Biochemist: The target is a DUF3077 domain-containing protein from Pseudomonas, possibly just one domain of it: MNNDSPFIATVALEYPAPPAVQTILDSLGQVERGALAKRLNYLAKGHGDNSADFDWGVCVGYADMLFLTGRIDSYKQEALAKHAKELRSSR

The starting binder is a nanobody: QVQLQESGGGLVQAGGSLRLSCAASGRTSGITVMGWFRQAPGKEREFVAAVLWNVGDTYNADSVKGRFTISRDNAKNTVSLQMNSLKPEDTAVYYCAALTFDSSTGKRSLYWGQGTQVTVSS

Structure prediction before any mutation:
Amino acid sequence: MNNDSPFIATVALEYPAPPAVQTILDSLGQVERGALAKRLNYLAKGHGDNSADFDWGVCVGYADMLFLTGRIDSYKQEALAKHAKELRSSR
Amino acid sequence: QVQLQESGGGLVQAGGSLRLSCAASGRTSGITVMGWFRQAPGKEREFVAAVLWNVGDTYNADSVKGRFTISRDNAKNTVSLQMNSLKPEDTAVYYCAALTFDSSTGKRSLYWGQGTQVTVSS
């Protein structure tokens, strides 16, 4: 178990995402959608003392997790990882 | 470059409990996910549970939800699986898995352990 705040389900993306990434988010239940959106937002804007590489690794980890659990195929896994790399680069 | 070693498997009666452990060694920087899969004879390998390494979020397959708990120890590069209320249907070889991400090259890699047998007798 990881504890998410009771407000995690209300978290939305703050930055534009490609259609494939939006499709991934739309496919998740509210809690998982909010958790992923939070991590993408942190990568895009920064969060606390986290390095950009740390935030990037967390987002890649989400893509890998969704693939391993069968929620997304390898095409969507790569699309999410590519978007995370793009967000990392703009920081 | 990552080696995974499972332990804790064995024979247990239905309703019993076991705790599996998996220690990662080698170039363990960059681990993003660790988890467990299982494979019963004649079946495909299936997802059991996983943890997002850096932040601790966990996921369980529906078939084990409420009975199995995955946990991590980042300092020891170890993931564990507490298996309670075991059923004969949980009988399988359990494999530890780790995904790594190298931020300097963008390379992702998937590593598997050798597996540990869990047998649940009725």
């Amino acid at each position: 178990m990881n504890n998410d705040s009771p407000f995690i389900a209300t978290v939305a993306l703050e930055y534009p995402a490609p259609p494939a990434v939006q499709t991934i988010l739309d496919s998740l239940g509210q809690v998982e959608r909010g958790a992923l959106a939070k991590r993408l937002n942190y990568l895009a804007k920064g969060h606390g003392d986290n390095s950009a590489d740390f935030d990037w690794g967390v987002c890649v980890g989400y893509a890998d997790m969704l693939f391993l659990t069968g929620r997304i195929d390898s095409y969507k896994q790569e699309a999410l990882a590519k978007h995370a790399k793009e967000l990392r680069s703009s920081r | 470059q990552v080696q995974l070693q499972e332990s804790g498997g064995g024979l247990v009666q239905a309703g019993g409990s076991l705790r599996l452990s998996c220690a990662a060694s080698g170039r363990t920087s960059g681990i993003t996910v660790m988890g467990w899969f299982r494979q019963a004879p004649g079946k495909e390998r299936e997802f059991v549970a996983a943890v997002l390494w850096n932040v601790g979020d966990t996921y369980n397959a529906d078939s084990v939800k409420g009975r199995f708990t995955i946990s991590r120890d980042n300092a020891k590069n170890t993931v564990s699986l507490q298996m309670n209320s075991l059923k004969p249907e949980d009988t399988a070889v359990y494999y530890c898995a780790a995904l790594t991400f190298d931020s300097s090259t963008g390379k992702r890699s998937l590593y598997w352990g050798q597996g540990t047998q869990v047998t649940v007798s009725s």

How does it sit?

Structural biologist: It lies mainly along a target helix running from Asp53 to Thr69, numbering each chain sequentially. The binder's Val33, Ala50, Leu52 and Tyr59 surround target Met65, while its framework residues Phe37 and Phe47 meet target Leu68 and Thr69. From CDR3, Leu99 touches target Asp64 and Leu68, and Phe101 covers target Trp56 and Val60. Target Asp64 also takes a hydrogen bond from binder Thr32 and a salt bridge from binder Arg108. Every structure and binding effect here is computed, not measured.

Biochemist: In the first trial, what does Ala50Ser + Leu52Arg + Thr58Pro do to the strength of the complex?

Structural biologist: It is predicted to weaken it greatly, and no reliable pose emerges. Binder Ala50 and Leu52 both rest on target Met65, whereas Thr58 only grazes target Asn2. Polar groups on that greasy patch may be costly, as may proline's backbone constraint.

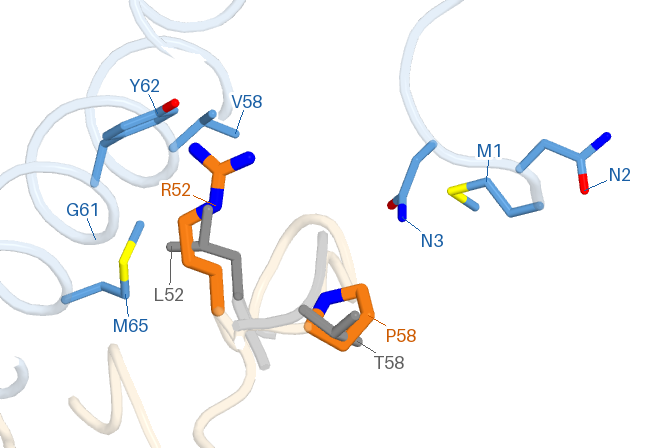
Leu52Arg and Thr58Pro near target Asn2, Tyr62 and Met65, with old side chains gray, new ones orange and target residues blue. Dashes in these pictures mark polar contacts in a single prediction; the text follows the consensus of the predictions, so the two can differ.

Biochemist: Is binding lost with Leu99Gly + Phe101Tyr?

Structural biologist: No, it's predicted to be preserved. Binder Gly99 gives up target Leu68 and hardly reaches Asp64, while Tyr101 keeps the ring's contacts with target Trp56 and Val60. Leucine's packing seems dispensable in this pairing, though the starting design remains the running best.

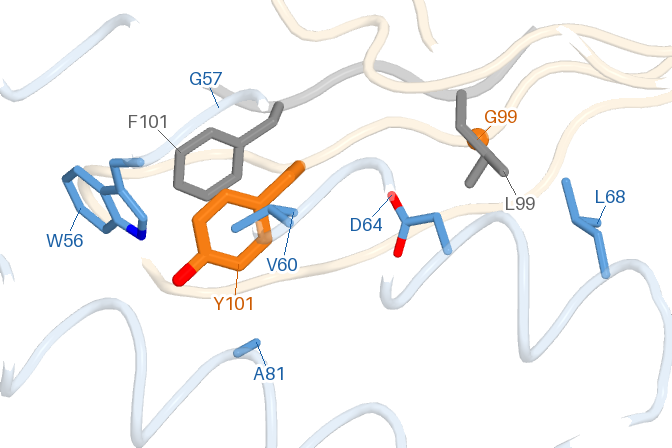
Leu99Gly and Phe101Tyr with target Trp56, Val60, Asp64 and Leu68.

Biochemist: Does Tyr59Leu + Leu99His leave binding intact?

Structural biologist: Yes, essentially untouched in the prediction. Binder Leu59 keeps target Met65 and exchanges Glu32 for Arg71. His99 trades packing on target Leu68 for a hydrogen bond to Asp64. The exchanges may cancel, and neither substitution is kept.

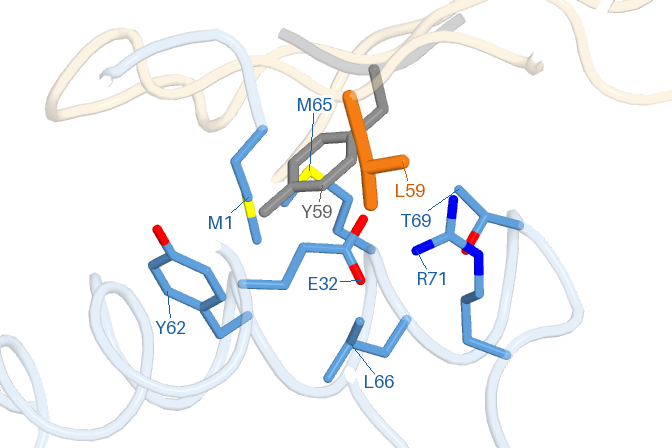
Tyr59Leu with target Glu32, Met65 and Arg71.

Biochemist: What does Val51Leu + Val55Pro do to the complex?

Structural biologist: Nothing notable is predicted, so the running best stands. Binder position 51 only brushes target Met65 either way. Pro55 retains target Arg39 but loses Phe54 and Val58, suggesting some latitude at this edge.

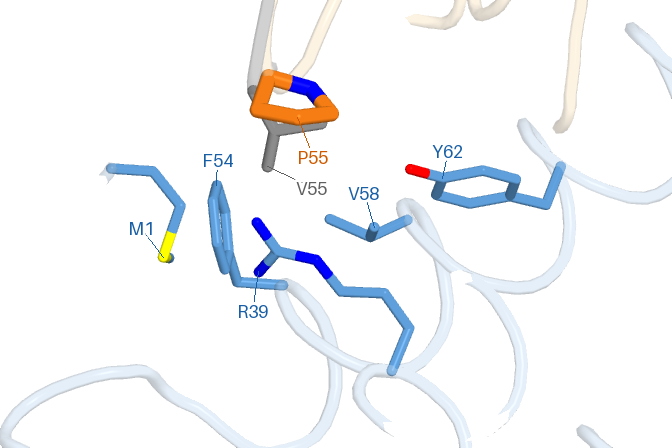
Val55Pro with target Arg39, Phe54 and Val58.

Biochemist: Is binding lost with Thr32Gln + Val33Arg?

Structural biologist: Yes, predicted binding falls sharply, with no trustworthy pose. Binder Thr32 normally bonds to target Asp64, and Val33 fits against target Gly61 and Met65. Glycine lets a partner come close to the helix, so longer side chains probably lack room.

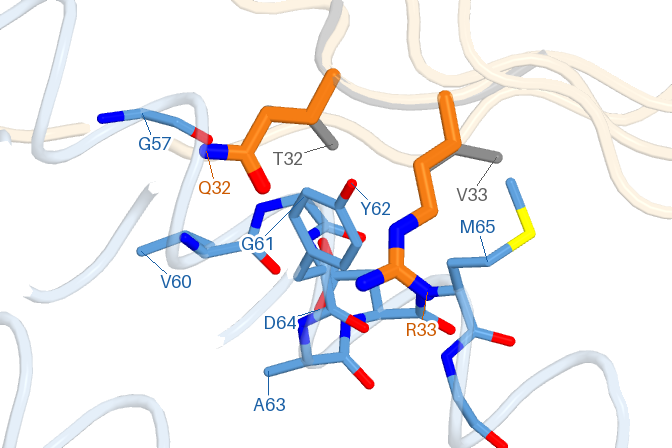
Thr32Gln and Val33Arg, laid onto the earlier design's pose, with target Gly61, Asp64 and Met65.

Biochemist: Does Asn54Ile leave binding intact?

Structural biologist: Yes, and the prediction improves, making this the running best. The binder's asparagine packs only on target Phe54; isoleucine also reaches target Gly57 and Val58. A branched hydrocarbon presumably suits that nonpolar surface better than an amide, which needs hydrogen-bond partners.

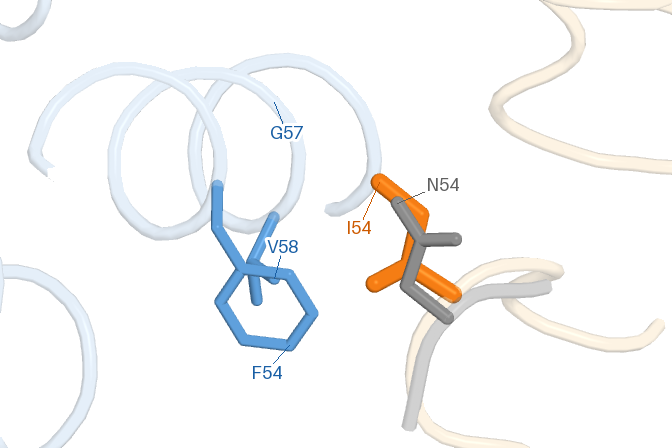
Asn54Ile with target Phe54, Gly57 and Val58.

Biochemist: With Ile54 in place, what does Leu99Arg + Arg108Tyr do to binding strength?

Structural biologist: It weakens it greatly, by prediction. Binder Arg99 keeps the leucine's contacts and adds a salt bridge to target Asp64. Tyr108 packs on target Val60 and Asp64 but forfeits the bridges to Asp64 and Glu78. Relocating the positive charge apparently doesn't compensate.

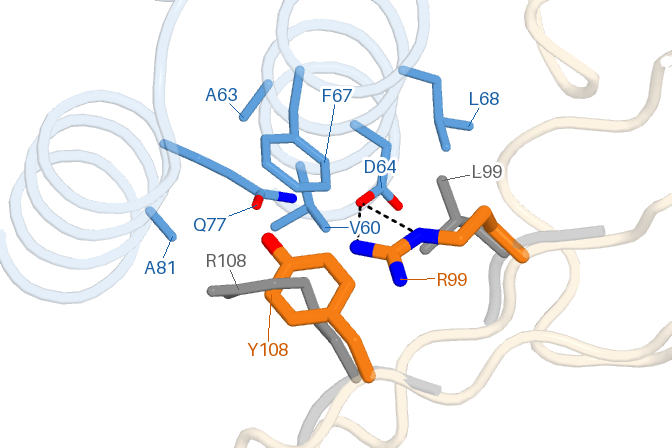
Leu99Arg and Arg108Tyr with target Val60, Asp64 and Leu68.

Biochemist: Is binding lost with Leu52Pro + Tyr59Pro?

Structural biologist: Yes, modelled binding declines. Both binder prolines touch target Met65, but position 52 loses target Gly61 and Tyr62, and position 59 loses Met1 and Glu32. Binder Asp57 also loses its hydrogen bond to target Tyr62. The prolines may cover too little surface or distort CDR2.

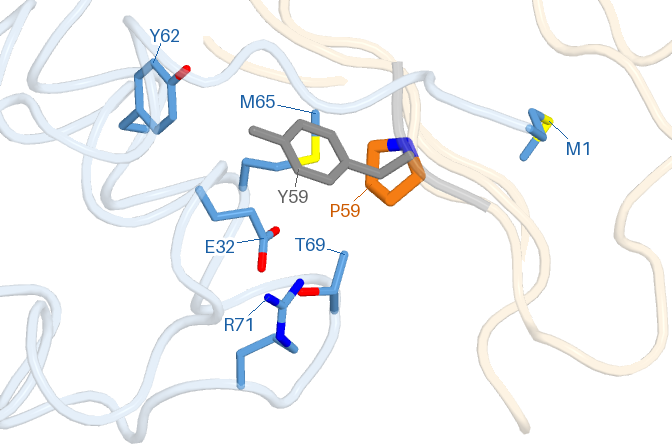
Tyr59Pro with target Met1, Glu32 and Met65.

Biochemist: Does Val55Thr + Ser103Pro + Arg108Glu leave binding intact?

Structural biologist: No, it's expected to impair it. Binder Thr55 loosens from target Val58, while Pro103 stays on target Trp56. Glu108 gains a hydrogen bond to target Gln77 but replaces the salt bridges with a negative charge beside Asp64. Repulsion is a plausible cause, though it isn't isolated.

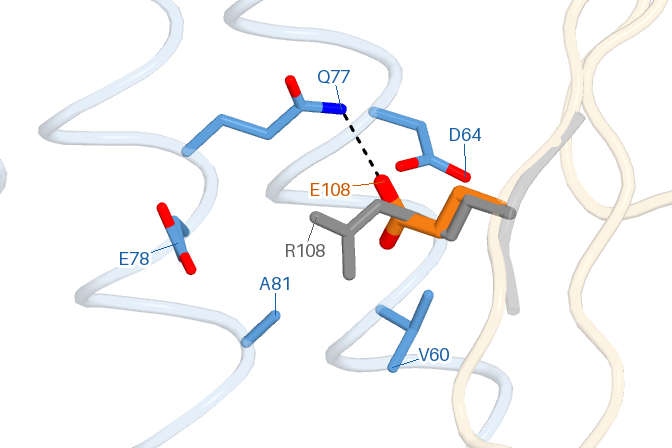
Arg108Glu with target Asp64, Gln77 and Glu78.

Biochemist: What does Leu52Tyr + Tyr59Arg + Leu110Pro do to the complex?

Structural biologist: The prediction is a weaker complex. Binder Tyr52 covers target Gly61, Tyr62 and Met65. Arg59 bridges to target Glu32 but sits near the like-charged Arg71, and Pro110 loses a faint contact with target Leu68. Binder Asp57's bond to target Tyr62 goes too, so blame is hard to assign.

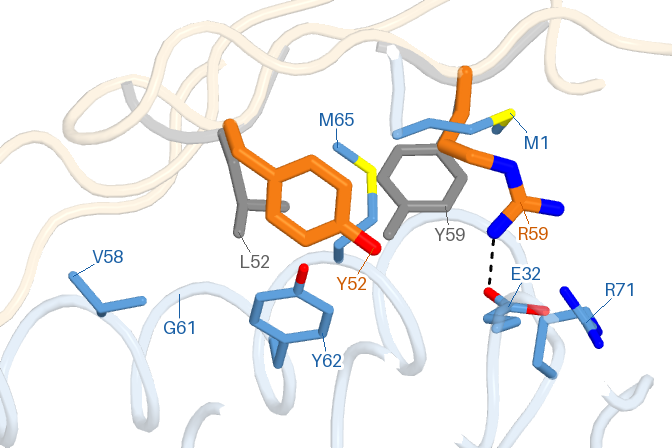
Leu52Tyr and Tyr59Arg with target Glu32, Tyr62, Met65 and Arg71.

Biochemist: Is binding lost with Thr32Asn + Asp57Ile + Phe101Ile?

Structural biologist: Yes, computed binding drops. Binder Asn32 bonds to the backbone of target Gly57 instead of to Asp64. Ile57 cannot hydrogen-bond to target Tyr62, while Ile101 still covers target Trp56 and Val60. Losing threonine's hold on target Asp64 may matter.

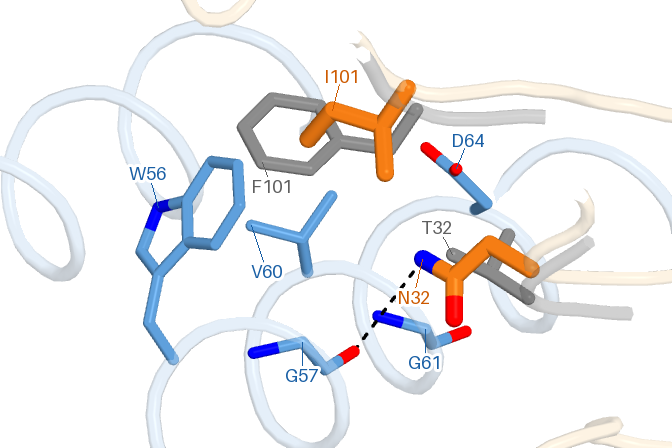
Thr32Asn and Phe101Ile with target Trp56, Gly57, Val60 and Asp64.

Biochemist: Does Ala50Met leave binding intact?

Structural biologist: No, the model has it impaired. The binder's methionine keeps alanine's contact with target Met65 and adds Leu68 and Thr69. Those gains don't explain a decline; perhaps the space is too tight for a long side chain.

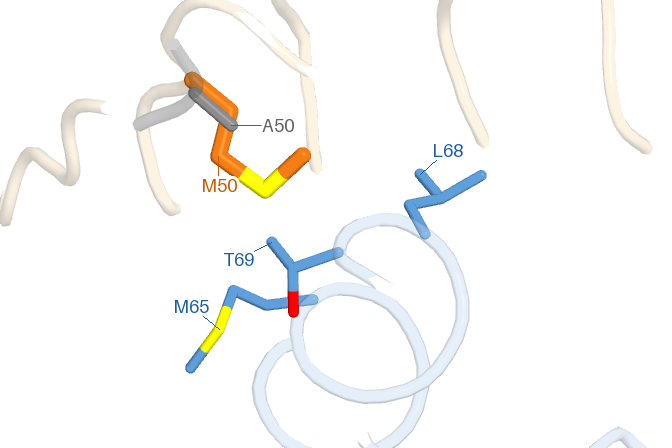
Ala50Met with target Met65, Leu68 and Thr69.

Biochemist: What does Leu52Gly + Leu99Glu do to binding strength?

Structural biologist: It is predicted to weaken it severely, leaving no dependable pose. Binder Gly52 removes the side chain lying on target Gly61 and Tyr62, and Glu99 would bring an acid up to target Asp64. Either could be responsible.

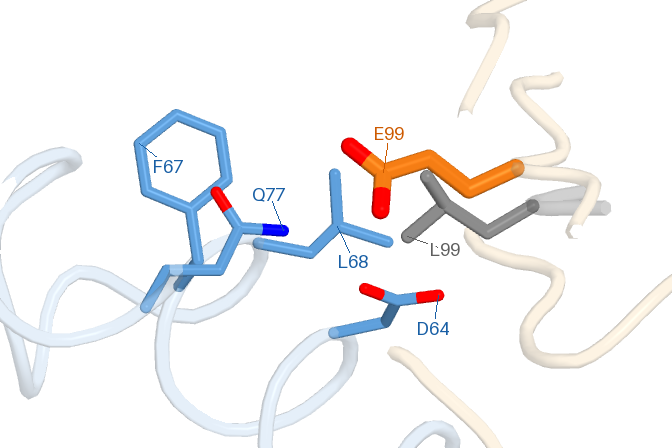
Leu99Glu with target Asp64, Phe67 and Leu68.

Biochemist: Is binding lost with Arg108Lys?

Structural biologist: Yes, it's predicted to decline. The binder's lysine keeps the salt bridge to target Glu78 but misses Asp64, and binder Ala50 slips off target Met65. Charge alone is insufficient; a polar contact with target Asp64 may be what counts.

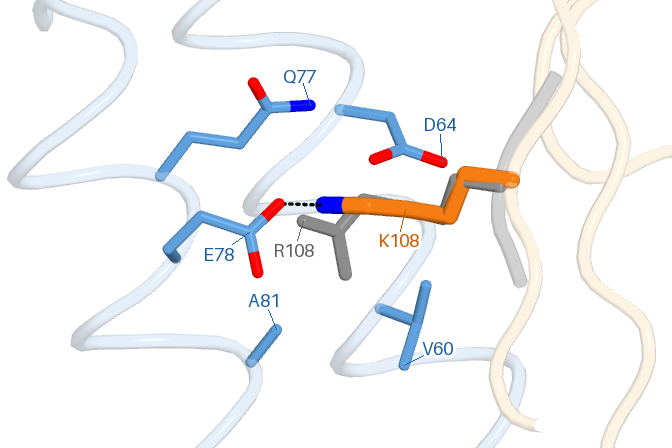
Arg108Lys with target Asp64 and Glu78.

Biochemist: Does Asp57Ile + Leu99Arg leave binding intact?

Structural biologist: No, it badly impairs predicted binding. Binder Ile57 packs on target Tyr62 without the hydrogen bond. Arg99 bridges to target Asp64 but leaves Leu68, and binder Thr32 and Val33 both lose target Asp64. Arginine here may crowd its neighbours, although it never appears alone.

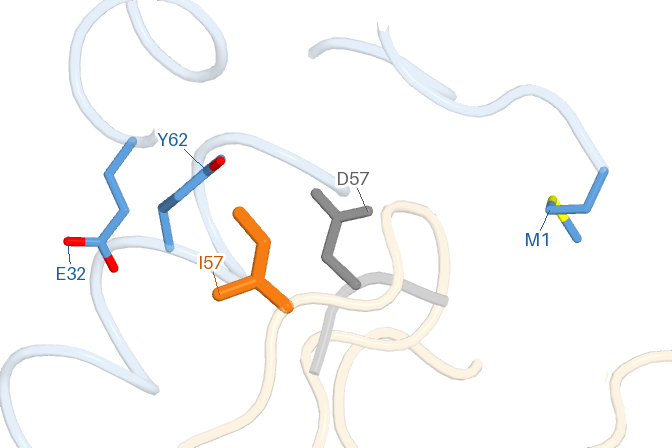
Asp57Ile with target Met1, Glu32 and Tyr62.

Biochemist: What does Leu99Phe do to the complex?

Structural biologist: It weakens it in the model. The binder's new ring keeps target Asp64 and Leu68 and adds Phe67, so the contacts offer no clear explanation. Since glycine and histidine are tolerated in their pairings, excess bulk is one possibility.

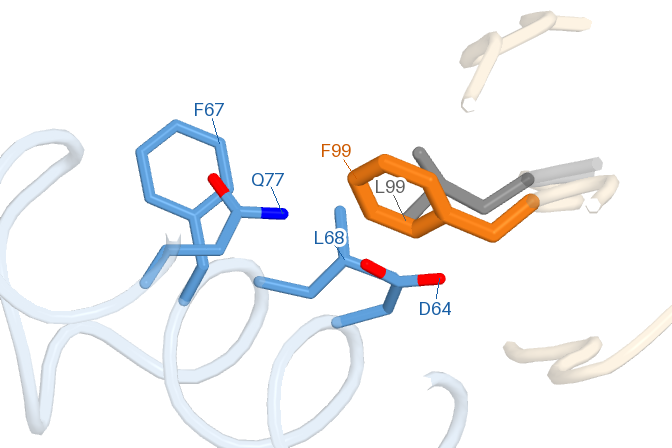
Leu99Phe with target Asp64, Phe67 and Leu68.

Biochemist: Is binding lost with Asp57Ser + Phe101Leu + Ser103Arg?

Structural biologist: No, a large gain is predicted, and this becomes the running best. Binder Ser57 gives up the bond to target Tyr62, while Leu101 keeps target Trp56 and Val60. Arg103 packs on target Trp56 and Asp53 and bonds to the latter's backbone. Its reach and charge may suit that aromatic, acidic end of the helix, but the three substitutions share the credit.

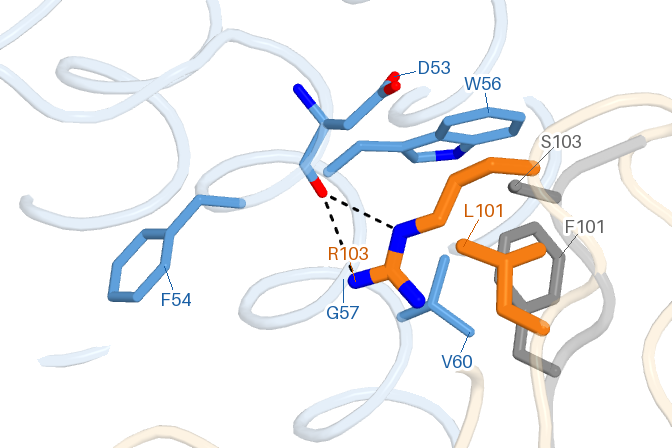
Phe101Leu and Ser103Arg with target Asp53, Trp56 and Val60.

Biochemist: On that design, does Leu52Tyr + Arg108Ser leave binding intact?

Structural biologist: Yes, and predicted binding improves, so both are kept. Binder Tyr52 meets target Gly61, Tyr62 and Met65 as leucine does, perhaps covering them more fully. Ser108 sheds the salt bridges but hydrogen-bonds to target Asp64, so the charge is dispensable here. Tyr52 also appears in an earlier, poorer variant, so its company seems to matter.

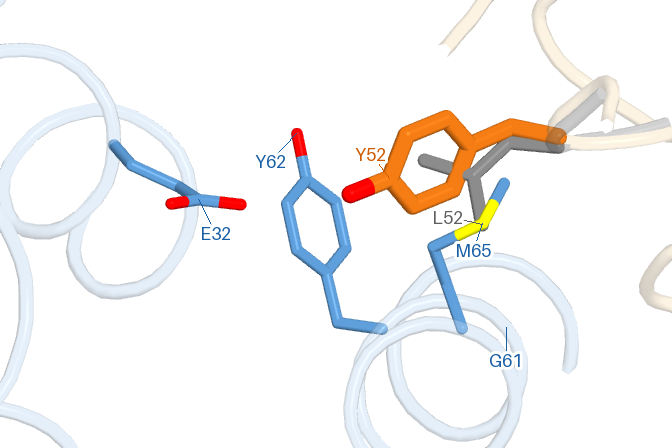
Leu52Tyr with target Gly61, Tyr62 and Met65.

Biochemist: Which design is best overall?

Structural biologist: That one, carrying Leu52Tyr + Asn54Ile + Asp57Ser + Phe101Leu + Ser103Arg + Arg108Ser. It is predicted to bind far better than the start, with a confidently modelled interface.

Its sequence is: QVQLQESGGGLVQAGGSLRLSCAASGRTSGITVMGWFRQAPGKEREFVAAVYWIVGSTYNADSVKGRFTISRDNAKNTVSLQMNSLKPEDTAVYYCAALTLDRSTGKSSLYWGQGTQVTVSS

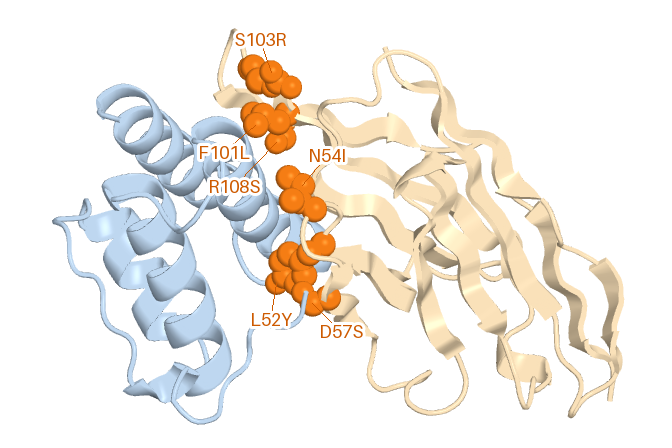
The whole final complex, with the target pale blue, the binder pale orange and side chains that differ from the start as orange spheres.

Biochemist: So what does this target want from a binder?

Structural biologist: The predictions favor close, largely nonpolar coverage of its helix. That means small side chains at binder 33 and 50 against target Met65, leucine or tyrosine at 52 over target Gly61 and Tyr62, and isoleucine at 54 on target Phe54 and Val58. Binder Phe37, Phe47 and Leu99 cover target Leu68 and Thr69, though the phenylalanines are untested. Target Trp56 is well served by binder Leu101 and Arg103, favored together with Ser57. Target Asp64 seems to want polar partners at binder 32 and 108: threonine at the first, serine or arginine at the second.

The predictions disfavor methionine at binder 50, phenylalanine at 99 and lysine at 108. Judging from combined substitutions, also avoid long side chains at 32 and 33, arginine at 99, acids facing target Asp64, and glycine, proline or arginine at 52. Extra contacts or a new salt bridge do not by themselves make a better predicted binder.